# Fitting a nanobody to a death-on-curing toxin

This site asks a binder to bury greasy side chains while accommodating the charges beside them. The target, a death-on-curing family toxin from a type II toxin-antitoxin system of Oerskovia, presents a loop rich in hydrophobic residues next to helices that mix leucines with arginines and carboxylates.

Target sequence: MTRYVTLTEAMAVVDRNSWHVRDLGLLDSVCQRPRARMYDVELYEGLDLKAATIMDSANRLHPLHDGNKRLSLILVHVFYALNGRRLVGDQIEMADFVIEVADTHLPLEKMSEWLDAHTRERRG

Starting nanobody: QVQLQESGGGLVQAGDSLRLSCTTSGSTFTVLPMGWFRQAPGEEREFGASIDWGGFTPYADSVKGRFTISRDNAKNTVYLQMNSLKAEDTAVYYCAADSDEKERSGKGSVYWGQGTQVTVSS

Here is the predicted structure of the unmutated complex.
Amino acid sequence: MTRYVTLTEAMAVVDRNSWHVRDLGLLDSVCQRPRARMYDVELYEGLDLKAATIMDSANRLHPLHDGNKRLSLILVHVFYALNGRRLVGDQIEMADFVIEVADTHLPLEKMSEWLDAHTRERRG
Amino acid sequence: QVQLQESGGGLVQAGDSLRLSCTTSGSTFTVLPMGWFRQAPGEEREFGASIDWGGFTPYADSVKGRFTISRDNAKNTVYLQMNSLKAEDTAVYYCAADSDEKERSGKGSVYWGQGTQVTVSS
């Protein structure tokens, strides 16, 4: 059963980084999108696609006044950790990916492919 | 708060094409996932396709390759292009919009249109 980042957990991240929420409803939307269903259908199947929706939404909706790129990456790390996975790669590679997502509006499928290539099972 | 109006249904022959349209009203069209479901007589309502505000379009296996969902945000309209129609595609087709709420059964609550009949004769 997939575990999702809650608004409370997202706010803890925001507070820890001394960021300022621009729109709390949009931050909640970032947290809720991965679990979206239409009637009896899960819209975003699989952990990587769900993680992609978090990163996409944070960078498109801008729930914070500043720090949305960093927020998106942290929330994706948290999401994977909740689900027994971890995001791997160096900081430059991660930063370049988030910048590309934010600047080019990568399709979710492309983001999911990148994320699949950069995740591993967590040890223990 | 969201009103959905389908159009474009009708009676066609196997192998024909039809395009369904769903026009929405309300302030949230561009941010809500939209979709098409269908219901044949005596069957449960089944998923066909959906599209989110970023253009992600999952399809049911039964229609993949034959149906294409698209949206025109300027017209608040979602389309379902149905090609190579088969008799088993006969159903009432419903437009759906995500309501951001869950029903107690765990299903996502949706706004439904009135439906448009598609009948494919052989």

Numbering runs sequentially along each chain, with no antibody scheme. The nanobody's CDR2 faces target Arg33 and the neighboring helical surface. Its CDR3 and framework residues Phe37, Phe47 and Trp112 cover the target loop around Met38, Tyr39 and Val41.

All structures and outcomes here are computed, and none has been confirmed by experiment. Each trial makes several swaps in the binder and is compared with the parent sequence, the best design so far, which stays in place unless I say otherwise.

## Trial 1: P33T/A96V/G108M

CDR1 Pro33 rests against target Leu43. In CDR3, Ala96 meets target Met38, and Gly108 forms a backbone-to-backbone hydrogen bond with target Tyr39. I'd call this variant a loser for predicted binding. Thr33 adds contact with Met38 and Val96 keeps it, but the hydrogen bond disappears and binder Lys107 and Val110 lose contacts, suggesting that CDR3 has loosened.

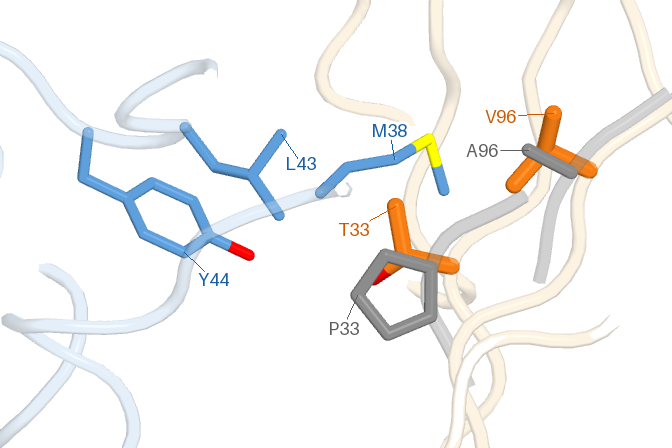
P33T and A96V near Met38, Leu43 and Tyr44, with old side chains gray, new ones orange and target residues blue. In every panel, a dashed line is a polar contact in that particular model; the description keeps to bonds found in a majority of the models.

## Trial 2: S50Q/A96T/G108D

CDR2 Ser50 only grazes target Met38 and Leu43; Ala96 and Gly108 hold the same loop. Versus the parent, this variant is predicted to bind much more weakly. Gln50 reaches both residues, but Thr96 hardly meets Met38 and Asp108 loses the backbone bond. Polar groups against a greasy patch may add to that cost.

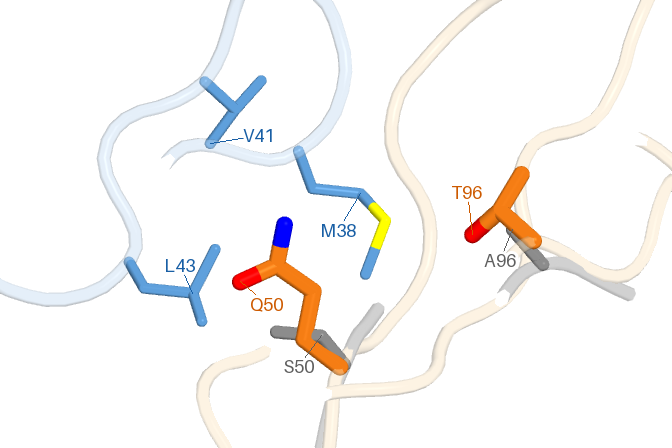
S50Q and A96T near target Met38, Val41 and Leu43.

## Trial 3: P33T/D52Q/G106D

Pro33 contacts target Leu43, and CDR3 Gly106 brushes target Arg37. CDR2 Asp52 makes a salt bridge to target Arg33 and a hydrogen bond to Tyr44. The computed verdict is strongly unfavorable. No reliable complex emerges, so I cannot read new contacts, though glutamine necessarily gives up the charge pairing.

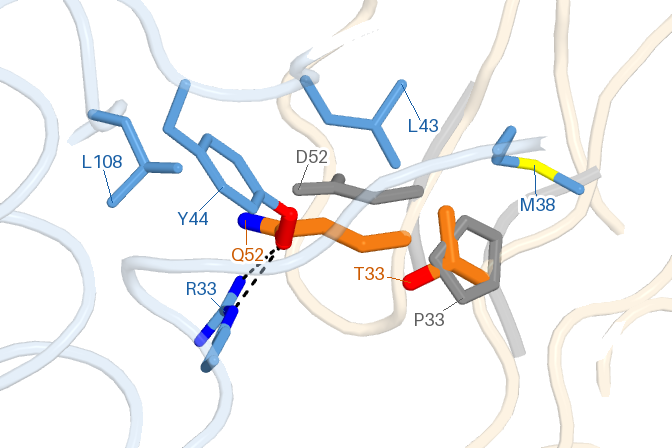
D52Q and P33T with target Arg33, Met38, Leu43 and Tyr44.

## Trial 4: P33I/F56V/A96M

Pro33 and Ala96 touch target Leu43 and Met38, while CDR2 Phe56 nestles among target Tyr44, Leu49, Leu108 and Glu109. Introducing these swaps sharply decreases predicted affinity. The binder's placement becomes uncertain. Valine may be too short to fill the ring's space, but either other swap could contribute.

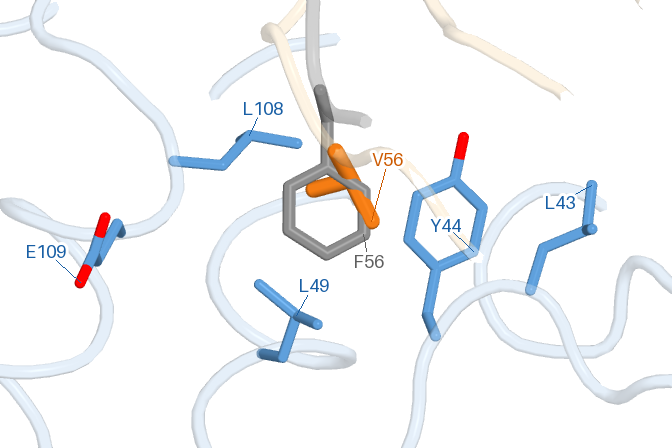
F56V among target Tyr44, Leu49, Leu108 and Glu109.

## Trial 5: W53I/F56S/G108E

CDR2 Trp53 lies across target Arg33, Arg60 and Leu61. Phe56 fills its niche by target Tyr44, and Gly108 bonds to target Tyr39. I'd call this a heavy loser for modelled binding. There is no trustworthy arrangement to inspect, and with three contact points altered I cannot apportion the loss.

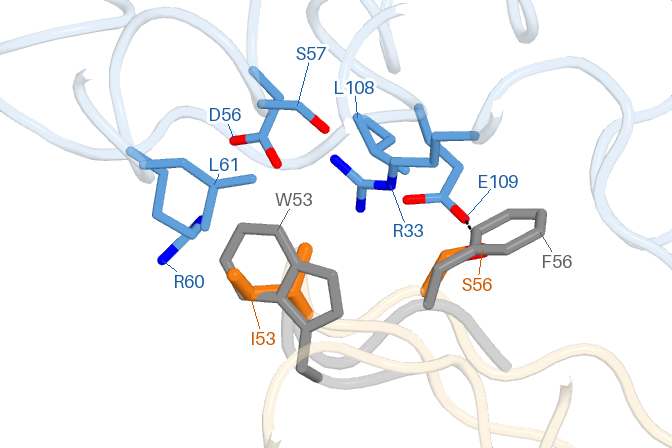
W53I and F56S near target Arg33, Arg60, Leu61 and Leu108.

## Trial 6: S50Y/W53Y/K107V

Ser50 skims target Met38 and Leu43, Trp53 covers the target's Arg33, Arg60 and Leu61, and CDR3 Lys107 leans on target Tyr39 and Asp40. Versus the parent, I expect weaker binding. Tyr50 meets Leu43, and Tyr53 hydrogen-bonds to target Arg33 and Ser57 but leaves Leu61. Val107 disengages, and binder Gly108 and Val110 release Tyr39. Those losses apparently outweigh the new bonds.

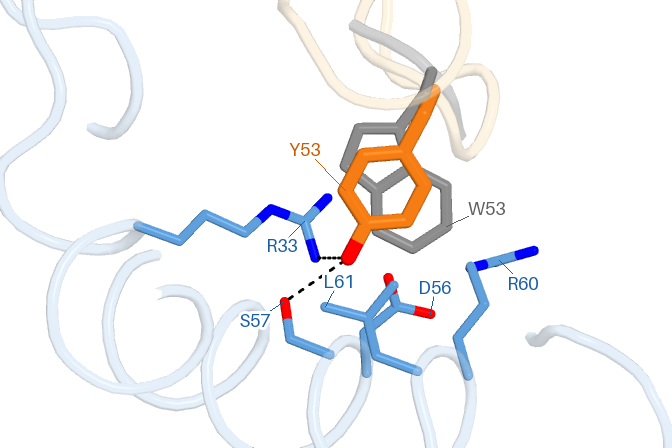
W53Y with target Arg33, Ser57, Arg60 and Leu61.

## Trial 7: P33V/G35I/G106E

Pro33 sits against target Leu43, while CDR1 Gly35 and CDR3 Gly106 lightly touch target Met38 and Arg37, respectively. The predicted verdict is very unfavorable. The model cannot settle on a complex. A branched isoleucine might crowd the space beside Met38, but that is conjecture.

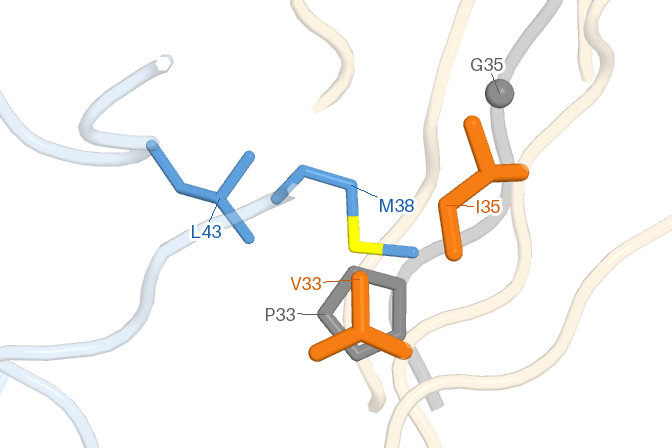
P33V and G35I beside target Met38 and Leu43.

## Trial 8: D52G/F56Y/D98P

Asp52 pairs with target Arg33 and Tyr44, Phe56 occupies its niche, and CDR3 Asp98 grazes target Arg37 and Met38. Introducing these swaps lowers computed affinity. Tyr56 preserves the ring's contacts and Pro98 remains marginal, whereas Gly52 holds nothing. The missing salt bridge and hydrogen bond are the likeliest explanation.

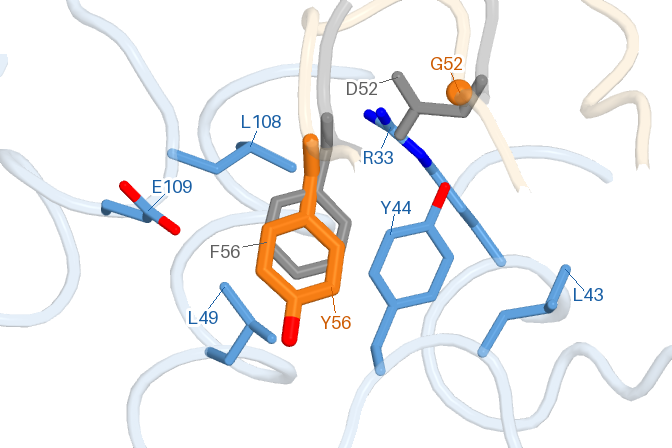
F56Y and D52G with target Arg33, Tyr44, Leu49 and Leu108.

## Trial 9: G35A/A97E/G108Y

Gly35 and CDR3 Ala97 just reach target Met38, and Gly108 bonds to target Tyr39. I'd call this combination a loser in the prediction. Ala35 and binder Asp98 close up on Met38, Glu97 stays peripheral, and Tyr108 finds target Arg37. The backbone bond and binder Lys107's contact with target Asp40 are gone, and the added packing seemingly fails to compensate.

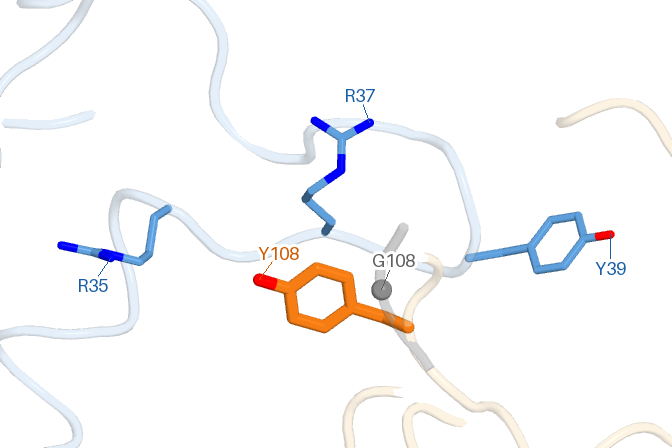
G108Y near target Arg35, Arg37 and Tyr39.

## Trial 10: G35S/S50I/A96F

All three positions border target Met38, Ala96 most closely, and Ser50 also brushes target Leu43. Versus the parent, this is the weaker predicted binder. Ser35 changes little, Ile50 engages Met38 and Leu43, and Phe96 reaches Met38 and Tyr39. However, binder Phe37 loses Met38 and Lys107 comes off the loop. The added bulk may displace existing packing.

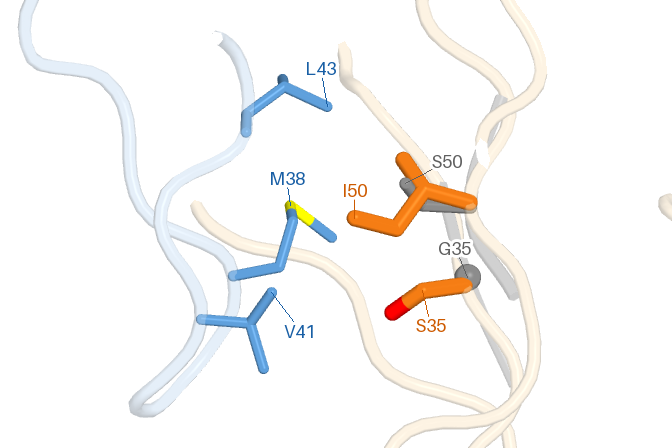
S50I and G35S near target Met38, Val41 and Leu43.

## Trial 11: F56E/G106D/G108V

Phe56 sits by target Leu49, Leu108 and Glu109, while Gly106 and Gly108 meet target Arg37 and Tyr39. The modelled verdict is strongly unfavorable. No dependable structure results. A carboxylate among leucines and beside another glutamate should be costly, although the CDR3 swaps may also matter.

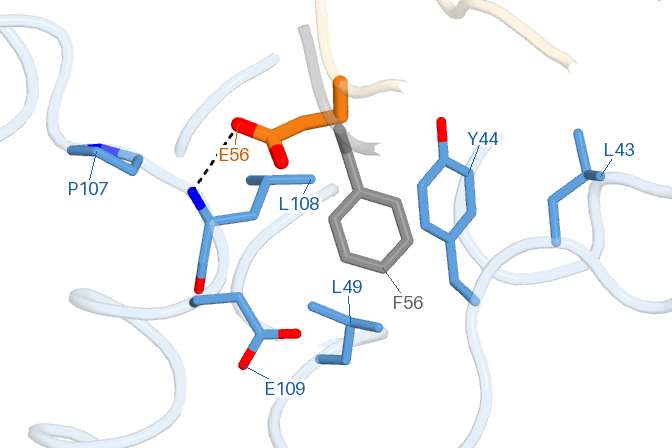
F56E among target Tyr44, Leu49, Leu108 and Glu109.

## Trial 12: S50R/G106R/G108S

Ser50 grazes target Met38 and Leu43, Gly106 grazes target Arg37, and Gly108 bonds to target Tyr39. Introducing these swaps greatly reduces predicted affinity. The docking is too uncertain to interpret, but a long, charged side chain at position 50 seems ill suited to its hydrophobic neighbors.

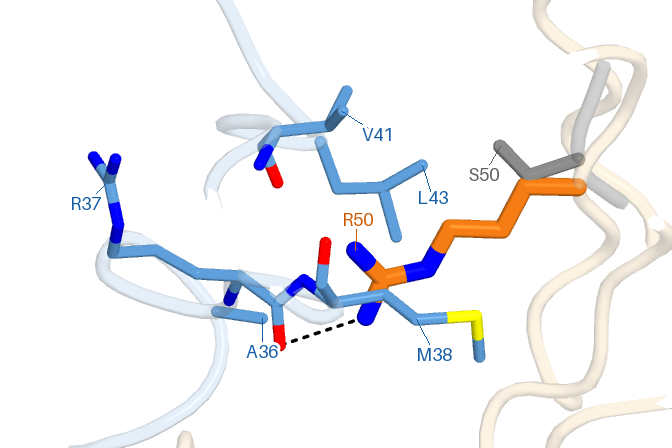
S50R near target Met38, Val41 and Leu43.

## Trial 13: G54S/E101R/R104L

Neither CDR2 Gly54 nor CDR3 Glu101 and Arg104 has a steady contact with the target. I'd call this a winner for predicted binding, and it becomes the parent sequence. Ser54 hydrogen-bonds to target Arg33, already the partner of binder Asp52. That is the visible explanation, although Arg101 and Leu104, which remain out of contact, could act indirectly.

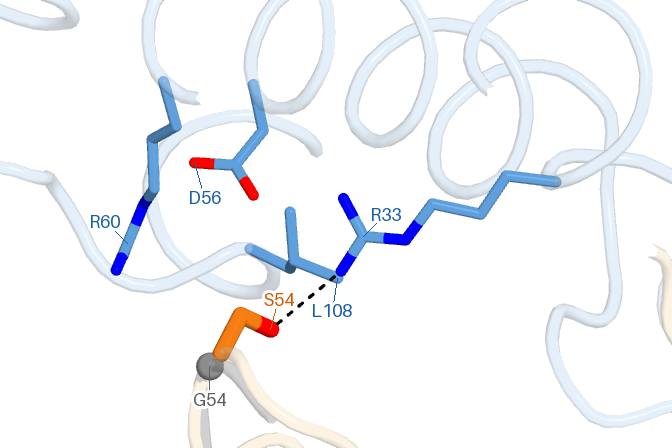
G54S with target Arg33, Asp56 and Arg60.

## Trial 14: S50R/P58V/L104R

Ser50 and CDR2 Pro58 both skim target Leu43, and Leu104 has no steady partner. Versus the new parent, predicted binding is far weaker. Arg50 touches Leu43 and hydrogen-bonds to the target backbone at Glu42 and Leu43, while Val58 stays marginal and Arg104 stays free. Burying arginine's charge may cost more than those bonds repay.

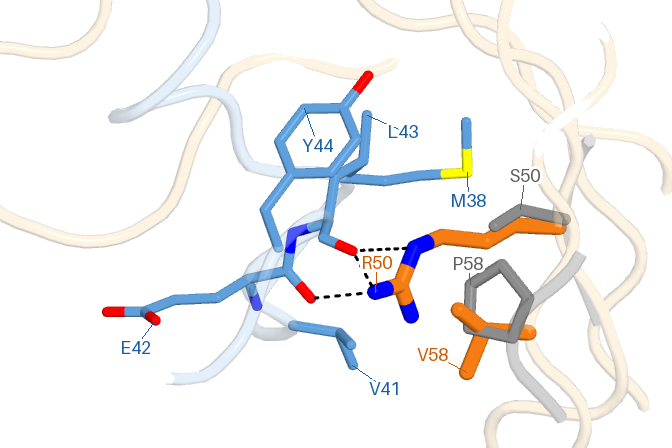
S50R and P58V near target Val41, Glu42 and Leu43.

## Trial 15: P33G/S50N/S54R

Pro33 and, more lightly, Ser50 touch target Leu43, while Ser54 bonds to target Arg33. The computed verdict is very unfavorable. Gly33 abandons Leu43, though Asn50 contacts it. Arg54 trades the Arg33 bond for a salt bridge to target Asp56, but approaches target Arg60. Repulsion and the loss of proline's packing and rigidity are both plausible causes.

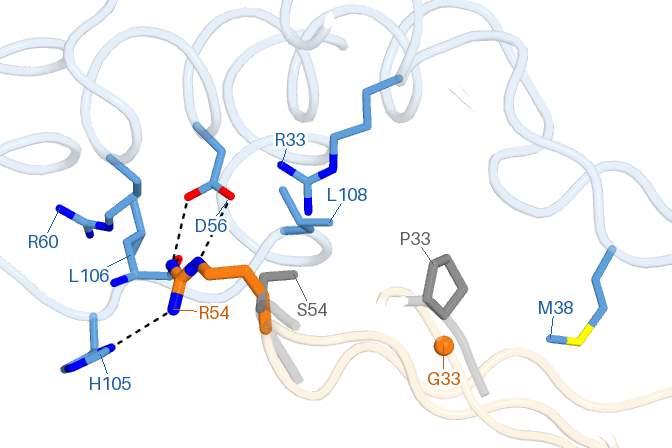
S54R and P33G with target Arg33, Met38, Asp56 and Arg60.

## Trial 16: T30F/W53L/P58I

CDR1 Thr30 has no steady contact, Trp53 covers target Arg33, Arg60 and Leu61, and Pro58 grazes target Leu43. Introducing these swaps increases predicted affinity, making this the parent sequence. Leu53 keeps tryptophan's partners, Ile58 settles against Leu43, and Phe30 brushes Leu61. Binder Asp52 also sits closer against target Tyr44, though Phe37 leaves target Val41. Better hydrophobic fit probably helps, but no swap is isolated.

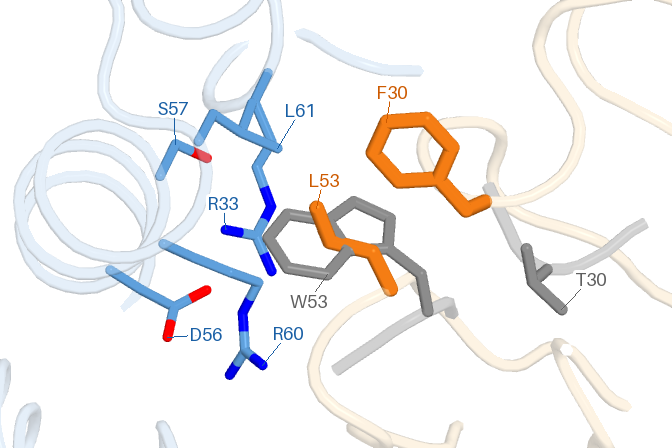
W53L and T30F near target Arg33, Arg60 and Leu61.

## Trial 17: L53E/G106R/G108L

Leu53 spans target Arg33, Arg60 and Leu61, Gly106 brushes target Arg37, and Gly108 bonds to target Tyr39. I'd call this about neutral for predicted binding, so the parent stays. Glu53 gives up Arg60 and Leu61 but forms a salt bridge with Arg33. Arg106 skims Arg37 and Tyr39, and Leu108 of the binder loses the backbone bond. The new charge pair may offset these losses.

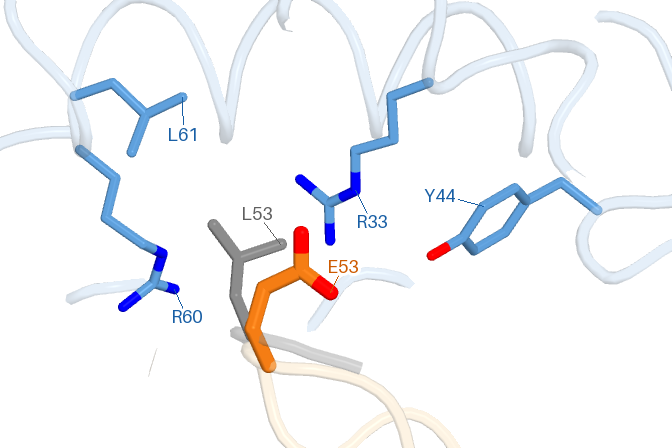
L53E with target Arg33, Tyr44, Arg60 and Leu61.

## Trial 18: F30Y/S54G/A96G

Phe30 lightly touches target Leu61, Ser54 bonds to target Arg33, and Ala96 now only grazes target Met38. Versus the parent, I expect this variant to bind more weakly. Tyr30 meets Leu61 more fully and Gly96 stays marginal, but Gly54 loses the hydrogen bond. Together with trial 13, this points to serine's hydroxyl being useful.

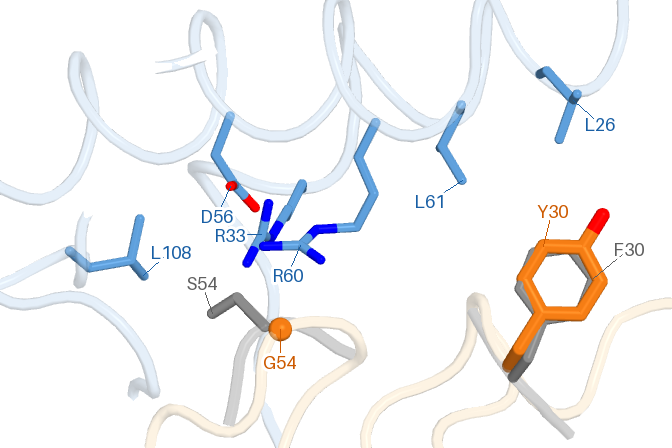
S54G and F30Y near target Arg33, Arg60 and Leu61.

## The resulting design

The best design comes from trial 16 and carries T30F/W53L/G54S/P58I/E101R/R104L. It is predicted to bind far better than the start, with a confidently modelled interface in which binder Val31 also contacts target Leu61.

Final nanobody: QVQLQESGGGLVQAGDSLRLSCTTSGSTFFVLPMGWFRQAPGEEREFGASIDLSGFTIYADSVKGRFTISRDNAKNTVYLQMNSLKAEDTAVYYCAADSDRKELSGKGSVYWGQGTQVTVSS

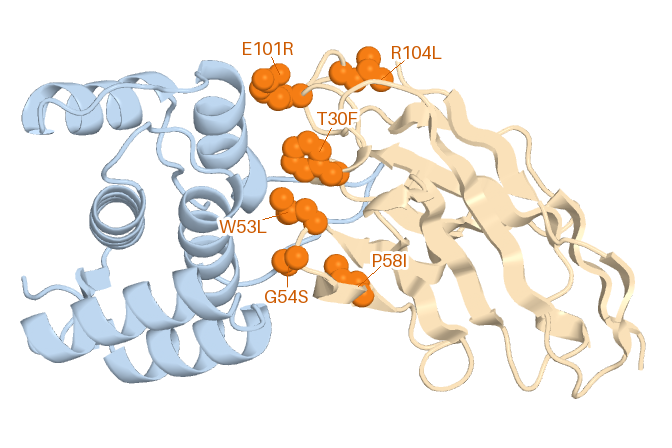
The final complex, with the target pale blue, the binder pale orange and side chains that differ from the start as orange spheres.

## What this target wants

The predictions favor surrounding target Arg33 with oxygen-bearing side chains: a carboxylate at binder position 52 and a small hydroxyl at 54. At 53, leucine covers the arginine stems and target Leu61, while glutamate appears tolerable. They also favor an aromatic ring at 56 for the niche lined by target Tyr44, Leu49 and Leu108, with Pro33 and Ile58 against target Leu43.

Around target Met38, Tyr39 and Val41, they favor keeping binder Phe37, Phe47, Lys107, Val110 and Trp112. Glycine is the safest choice at 108, since no replacement is seen to keep its backbone bond, although one variant breaks even without it.

The things to avoid appear to be extra bulk at binder positions 35, 50 and 96, arginine at 50 or 54, and a small or charged residue at 56. Because the swaps come in groups, each preference is an inference, but new contacts repeatedly fail to improve predicted binding when established ones are lost.